A cysteine on an exposed helix, flanked by a valine and a phenylalanine, marked the binding site on this TetR-like C-terminal domain-containing protein from Streptococcus agalactiae. The binder was a nanobody. All structures and outcomes described here were computed predictions, and none came from an experiment.

Target sequence: LYEEVILKEMLSYMYTNKEIIKSFVCFFPNIYNIIKDYIKGMIIHSDIPDLEKQLETAYQIPYSFALDIYISTIESIILNWIDNDFTEEPEEIAKYITSVVRI

Starting nanobody: QVQLVETGGGLVQAGGSLRLSCAASGNIFRFDTMGWYRQAPGKQRELVAAILKNGVTKYADSVQGRFTISRDNAKNAVYLQMNSLTPEDTAVYFCNARKIRLYLGGRVDEYWGQGTQVTVSS

Modelled complex:
Amino acid sequence: LYEEVILKEMLSYMYTNKEIIKSFVCFFPNIYNIIKDYIKGMIIHSDIPDLEKQLETAYQIPYSFALDIYISTIESIILNWIDNDFTEEPEEIAKYITSVVRI
Amino acid sequence: QVQLVETGGGLVQAGGSLRLSCAASGNIFRFDTMGWYRQAPGKQRELVAAILKNGVTKYADSVQGRFTISRDNAKNAVYLQMNSLTPEDTAVYFCNARKIRLYLGGRVDEYWGQGTQVTVSS
Repeated sequence: LYEEVILKEMLSYMYTNKEIIKSFVCFFPNIYNIIKDYIKGMIIHSDIPDLEKQLETAYQIPYSFALDIYISTIESIILNWIDNDFTEEPEEIAKYITSVVRI
Repeated sequence: QVQLVETGGGLVQAGGSLRLSCAASGNIFRFDTMGWYRQAPGKQRELVAAILKNGVTKYADSVQGRFTISRDNAKNAVYLQMNSLTPEDTAVYFCNARKIRLYLGGRVDEYWGQGTQVTVSS
């Protein structure tokens, strides 16, 4: 629910700025860490209600492990999207994420 | 297999012009960046010019305003127009292509041609 709103906002922002992002990726090889930090920050600071309990319930493992899997899965999909030149629309990427990420 | 083949090198008088061509064996749109590097004897290989899929270009300070990189997608080729050449431009020029793999930790796959000699006589 909040996950969908936050994902759509983040993905739309990245899509709007795709030419700038792609240019930075091509000229600054360490941009990878900055992109990951942005994605993680958006999720952690998103005011998702009771994120800890939701992740532990969905994944049935302790929060630190569940959070890492949750963030890493979202990062993997988004980084692949960037690597493929933002071919998909943001809505399609959001659908991919919600299809494989459980909360 | 990626193959990059440079042509257009040679001997030219100072003040003259040359146009280098780089033909790729595959679709050049699969690369994030294409460009030209050069290496003079006893020196490190240095970037000369680069062009992205979206047309953004970058030039070394020493060639800005004299050299122009361009791309012809129909011919699957990248060009370097070199004007106002000086003996300091003498080097082997290499075509380069890069694919960035962000989801693999920012890995860069690089591909190089064999190089073409450019000699600028005074």

Numbering ran sequentially along each chain, with no antibody scheme, and all mutations were in the binder. In the starting design, the first lead, CDR2 lay against target Ser23, Cys26 and Phe27, while CDR3 reached target Val25, Tyr32, Leu79 and Asp83.

The first candidate combined Thr33Asp, Leu52Thr and Tyr103Ser. Thr33 had grazed target Cys26, Leu52 had covered target Ser23, Cys26 and Phe27, and Tyr103 had rested on target Leu79 and Asn80. The set was predicted to be severely damaging. No reliable pose emerged, so the cause could not be traced.

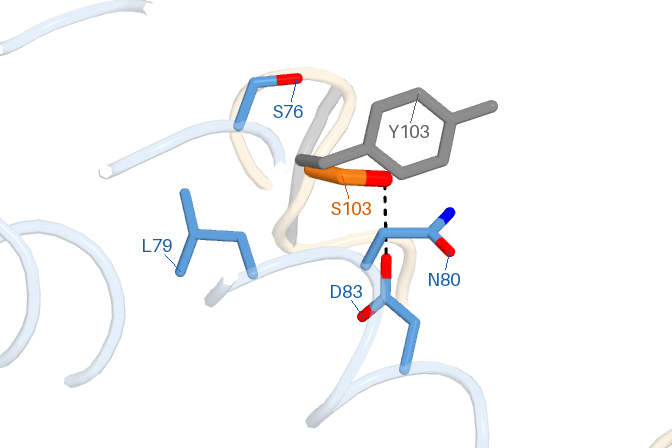
Tyr103Ser near target Leu79, Asn80 and Asp83, with the old side chain gray, the new one orange and target residues blue. In every panel, a dashed line is a polar contact in that particular model; some don't hold up in repeat predictions, and the text doesn't count them.

Arg101Tyr, Leu102Met and Tyr103Ser changed adjacent CDR3 positions. Arg101 had only brushed target Asp83, whereas Leu102 had sat among target Val25, Tyr32, Leu79, Ile82 and Asp83. Far superior by the score, this candidate became the current lead. Met102 reached target Ile31 and left Ile82, and Ser103 added a hydrogen bond to target Asp83 while both positions kept their backbone bonds to it. A flexible hydrophobic chain beside a small hydroxyl probably suited this patch, though no mutation was isolated.

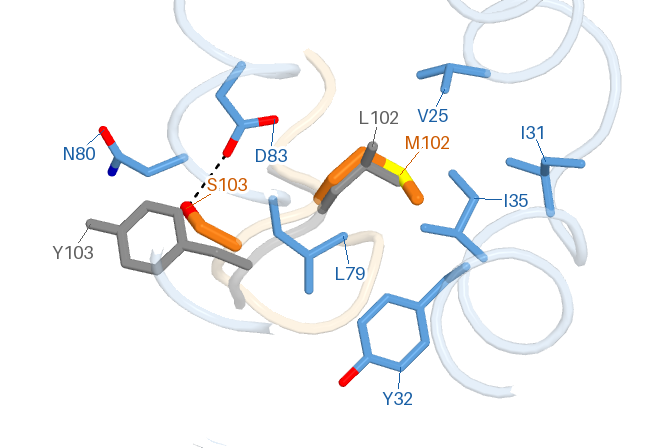
Leu102Met and Tyr103Ser with target Val25, Ile31, Tyr32, Leu79 and Asp83.

Next came Asn54Lys, Met102Arg and Gly105Met. Asn54 had hydrogen-bonded to target Glu19, Met102 had filled the hydrophobic patch, and Gly105 had skimmed target Tyr32. The result was far inferior by the score and could not be placed confidently. Putting a charged arginine among nonpolar side chains was a plausible cause.

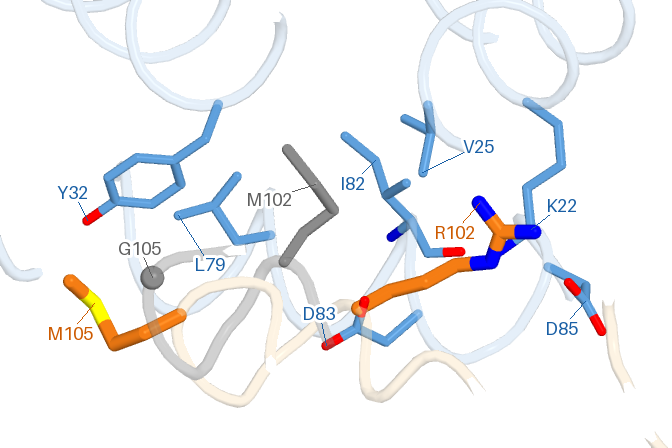
Met102Arg and Gly105Met laid onto the earlier pose, with target Val25, Tyr32 and Leu79.

Leu52Thr was paired with the reversion Tyr101Arg. Leu52 had spanned target Ser23, Cys26 and Phe27, and Tyr101 had scarcely met target Asp83. The pair was predicted to be tolerated, with no real change, and the current lead stayed. Thr52 kept target Cys26 and Phe27, while binder Asp32 lost its salt bridge to target Lys22. Neither replaced side chain appeared essential.

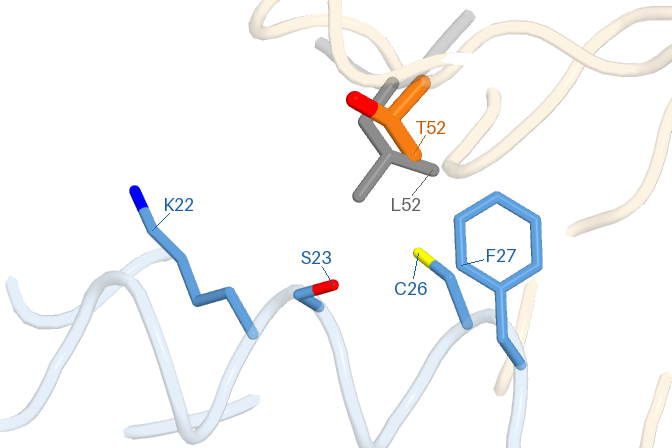
Leu52Thr beside target Ser23, Cys26 and Phe27.

Another candidate joined Leu52Thr to Leu104Gln, at a position with no stable target contact. It was superior by the score, and both mutations were carried forward. Thr52 again met target Cys26 and Phe27, binder Ala50 gained contact with that phenylalanine, and Gln104 remained free. A polar residue may have suited the exposed position, but the contacts did not settle the reason.

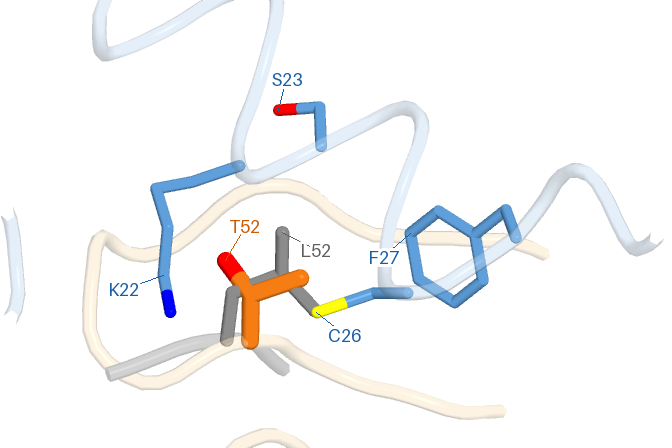
Leu52Thr with target Lys22, Ser23, Cys26 and Phe27.

Ala50Tyr, Val56Met and Met102Asn followed. Ala50 had touched target Phe27, Val56 had grazed target Ser23 and Phe27, and Met102 had occupied the hydrophobic patch. The prediction was of heavy damage, with no dependable pose. A short, polar asparagine probably matched the patch poorly, and the larger CDR2 residues may have crowded target Phe27.

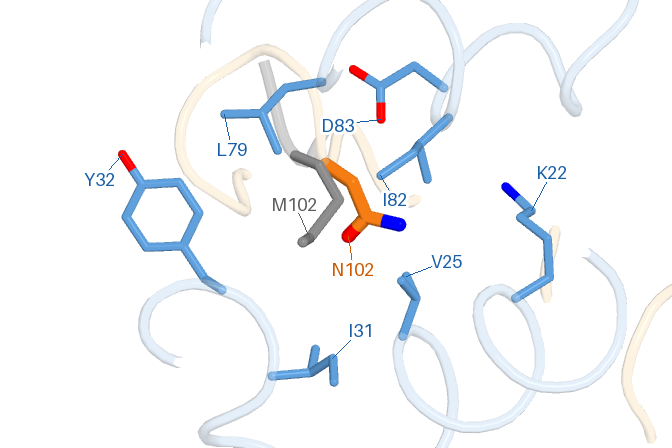
Met102Asn laid onto the earlier pose, among target Val25, Ile31, Tyr32 and Leu79.

Asp32Gln, Arg98Tyr and Gly105His replaced the salt-bridge partner of target Lys22 and two residues lightly touching target Cys26 and Tyr32, respectively. By the score, the candidate was far inferior. Gln32 lay on target Cys26, Tyr98 bonded to that cysteine's backbone, and His105 bonded to target Tyr32. These gains apparently could not offset losing the salt bridge and some packing by binder Thr33, Ala50 and Ile100.

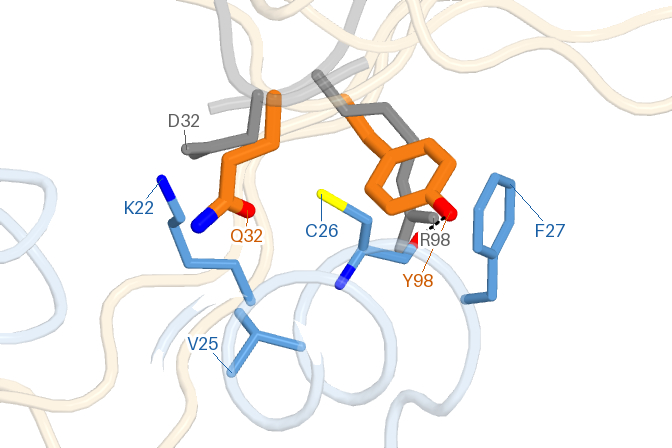
Asp32Gln and Arg98Tyr near target Lys22, Val25, Cys26 and Phe27.

Tyr101Asn was tried with Ser103Leu. Tyr101 had been marginal, but Ser103 had touched target Leu79 and Asn80 and hydrogen-bonded to target Asp83. This pair was predicted to be strongly damaging. Leu103 lay against target Ser76 instead and kept only the backbone bond to the aspartate, suggesting that the serine hydroxyl mattered.

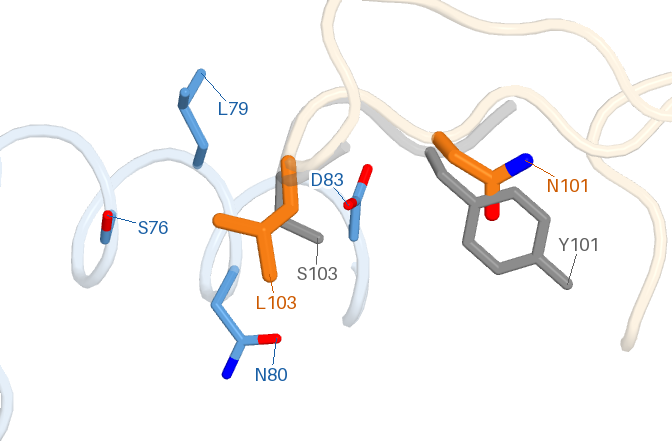
Ser103Leu and Tyr101Asn with target Ser76, Leu79, Asn80 and Asp83.

Thr52Ile and Met102Gly altered a contact with target Cys26 and Phe27 and the side chain in the hydrophobic patch. The candidate proved far inferior by the score. Ile52 added target Ser23, but Gly102 made only backbone hydrogen bonds, to target Tyr32 and Asp83. Emptying the patch probably cost more than the added contacts returned.

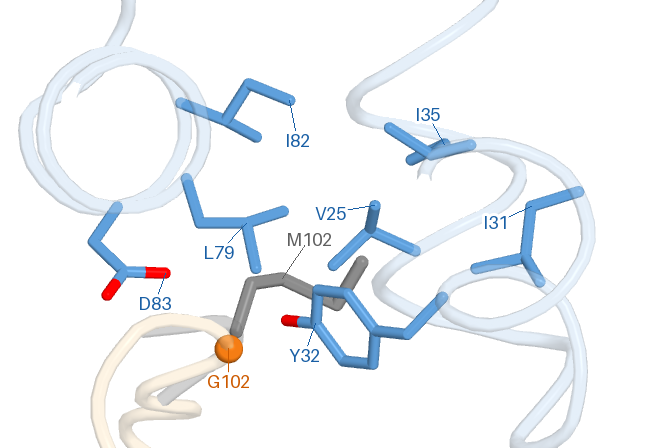
Met102Gly among target Val25, Ile31, Tyr32, Leu79 and Asp83.

Thr33Asn and Lys58Leu accompanied the reversion Met102Leu. Thr33 had lain on target Cys26 and Phe27, Lys58 on target Phe27, and Met102 in its patch. Together they were predicted to be highly damaging. Leu58 kept its contact, Asn33 barely reached the cysteine, and Leu102 traded target Val25 and Ile31 for Ile82. Branched leucine may have lacked methionine's reach, although the other mutations could have contributed.

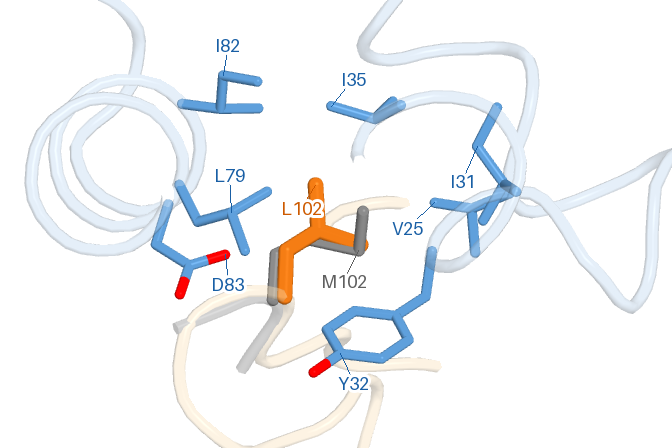
Met102Leu with target Val25, Ile31, Tyr32, Leu79 and Ile82.

Ala50Ile, Val56Ile and Arg98Ser changed two residues bordering target Phe27 and an arginine brushing target Cys26. The outcome was inferior by the score. Both isoleucines touched the phenylalanine, while Ser98 had no lasting contact. Either the added bulk was unhelpful or the arginine contributed more than its light contact implied.

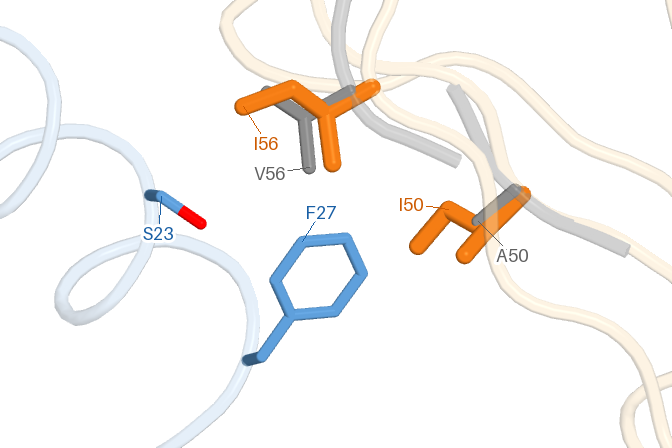
Val56Ile and Ala50Ile beside target Ser23 and Phe27.

Asp32Gly and Gly105Asn revisited the partner of target Lys22 and the glycine near target Tyr32. Severe damage was predicted. Gly32 only grazed target Cys26, Asn105 rested on target Tyr32, and binder Ile100 exchanged target Val25 for Pro29. The lost salt bridge or a shift of CDR3 could have been responsible.

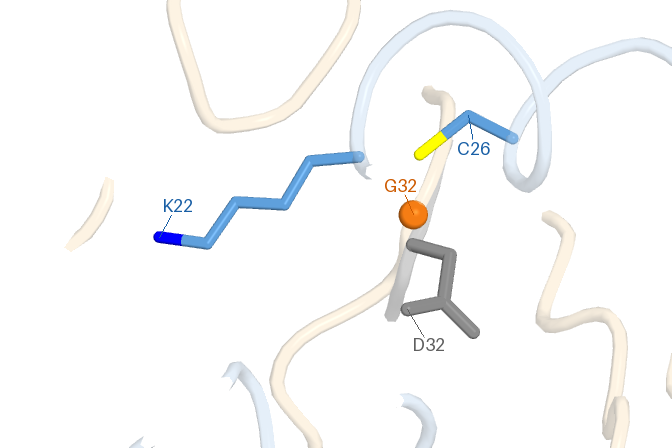
Asp32Gly near target Lys22 and Cys26.

Lys58Ser, Arg98Gly and Tyr101Asn shortened a side chain lying on target Phe27 and two that skimmed target Cys26 and Asp83. This candidate was far inferior by the score and had no trustworthy pose. The long residues may have supported the interface edge or the loop's shape.

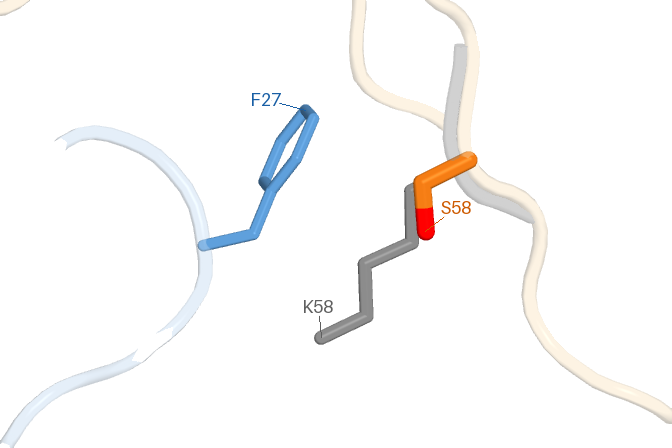
Lys58Ser laid onto the earlier pose, beside target Phe27.

Lys53Ser, Arg98Met and Tyr101Phe came next. Lys53 had formed a salt bridge with target Asp85, and the other two had made only glancing contacts. The trio was predicted to be very damaging. Ser53 and Met98 held no steady contact, and although binder Arg30 took over the salt bridge, binder Ala50 and Lys58 left target Phe27. That rearrangement plausibly loosened the modelled hold of CDR2.

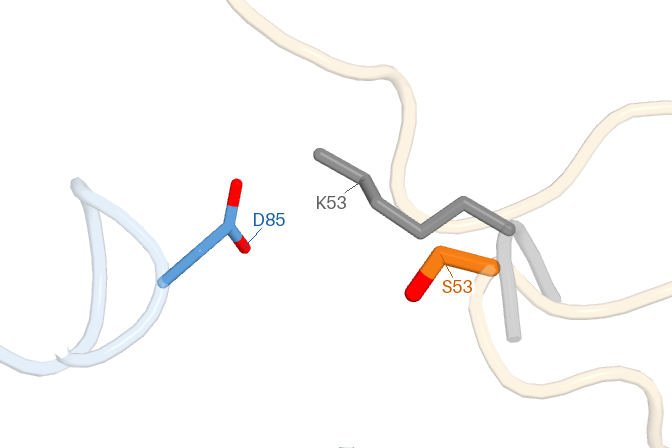
Lys53Ser beside target Asp85.

Phe29Asp, Asp32Asn and Thr33Asp all fell in CDR1. Phe29 had no regular contact, Asp32 had paired with target Lys22 while lying near the like-charged target Asp85, and Thr33 had touched target Cys26 and Phe27. The set was predicted to be advantageous and became the current lead. Asp29 stayed free, Asn32 gave up the salt bridge, and Asp33 kept the cysteine contact. Binder Val56 gained target Phe27, and binder Arg98 bonded to the backbone of target Cys26. Relief of charge repulsion may have helped, and the salt bridge was evidently dispensable here.

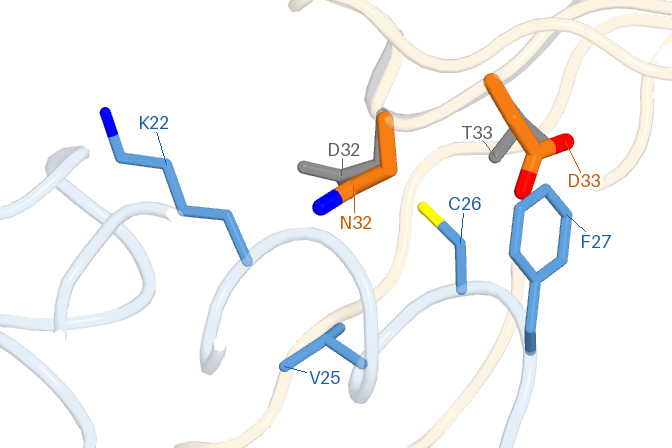
Asp32Asn and Thr33Asp with target Lys22, Val25, Cys26 and Phe27.

Asn54Val, Tyr101Asp and Ser103Lys replaced the hydrogen-bond partner of target Glu19 and two neighbours of target Asp83. By the score this was far inferior, and no pose was convincing. Removing two hydrogen-bonding side chains and putting an acid near the target aspartate were both possible causes.

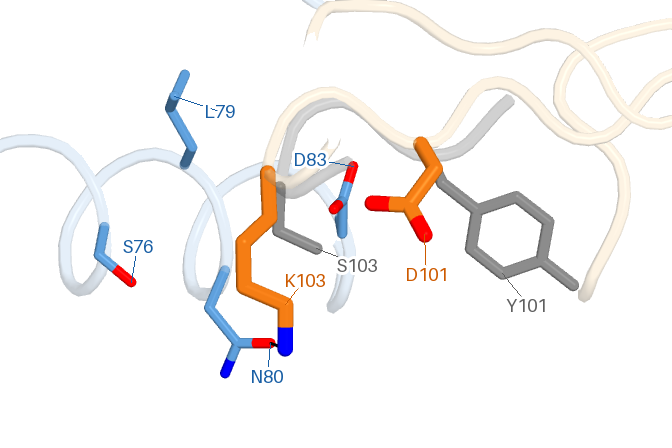
Ser103Lys and Tyr101Asp near target Leu79, Asn80 and Asp83.

Arg98Asn was combined with Gly106Ser. Arg98 had bonded to the backbone of target Cys26, and Gly106 had brushed target Tyr32. The pair was predicted to be badly damaging, leaving the pose uncertain. Asparagine was probably too short to keep the bond, and the loop may have needed glycine's flexibility.

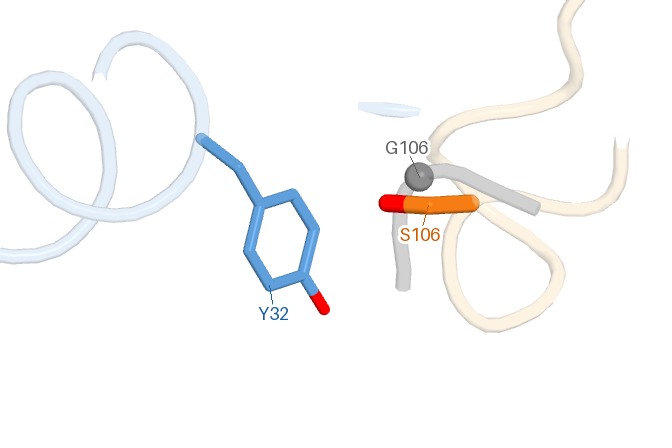
Gly106Ser beside target Tyr32.

Asn32Trp, Ser103Leu and Gly106Phe enlarged three small residues. Asn32 had grazed target Val25 and Cys26, Ser103 had bonded to target Asp83, and Gly106 had lain near target Tyr32. The candidate was far inferior by the score, with no reliable placement. Crowding and loss of the serine hydroxyl were likely contributors.

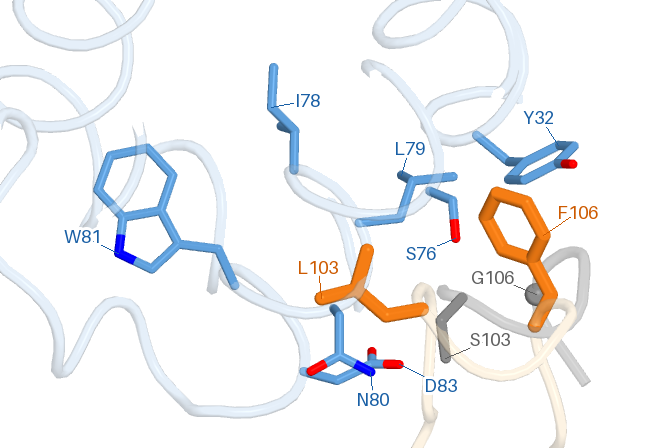
Ser103Leu and Gly106Phe laid onto the earlier pose, with target Tyr32, Leu79, Asn80 and Asp83.

The best design overall carried Phe29Asp, Asp32Asn, Thr33Asp, Leu52Thr, Arg101Tyr, Leu102Met, Tyr103Ser and Leu104Gln. It was far superior to the start by the score, and its interface was predicted with confidence. It included all three mutations of the first candidate, so their effect depended on the surrounding sequence.

Final nanobody: QVQLVETGGGLVQAGGSLRLSCAASGNIDRFNDMGWYRQAPGKQRELVAAITKNGVTKYADSVQGRFTISRDNAKNAVYLQMNSLTPEDTAVYFCNARKIYMSQGGRVDEYWGQGTQVTVSS

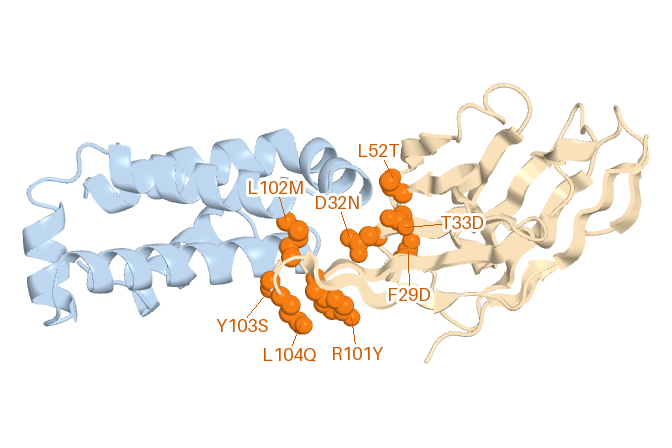
The final complex, with the target pale blue, the binder pale orange and side chains that differ from the start as orange spheres.

The predictions favored a binder that engaged two neighbouring surfaces. In CDR3, they favored a long, flexible hydrophobic residue, Met102, against target Val25, Ile31, Tyr32 and Leu79, followed by a small hydrogen-bonding residue, Ser103, at target Asp83. Both also made backbone bonds to that aspartate. Around target Cys26 and Phe27, the preferred cover came from binder Asp33, Ala50, Thr52, Val56, Lys58 and Ile100, with the long Arg98 reaching the cysteine's backbone. At the rim, binder Lys53 and Asn54 offered a positive charge and a hydrogen bond to target Asp85 and Glu19, respectively.

The predictions disfavored candidates with charged, polar or absent side chains at binder position 102, leucine or lysine at 103, or replacements for binder Arg98, Gly105 or Gly106. Because every candidate carried several mutations, these preferences remained inferences from combinations.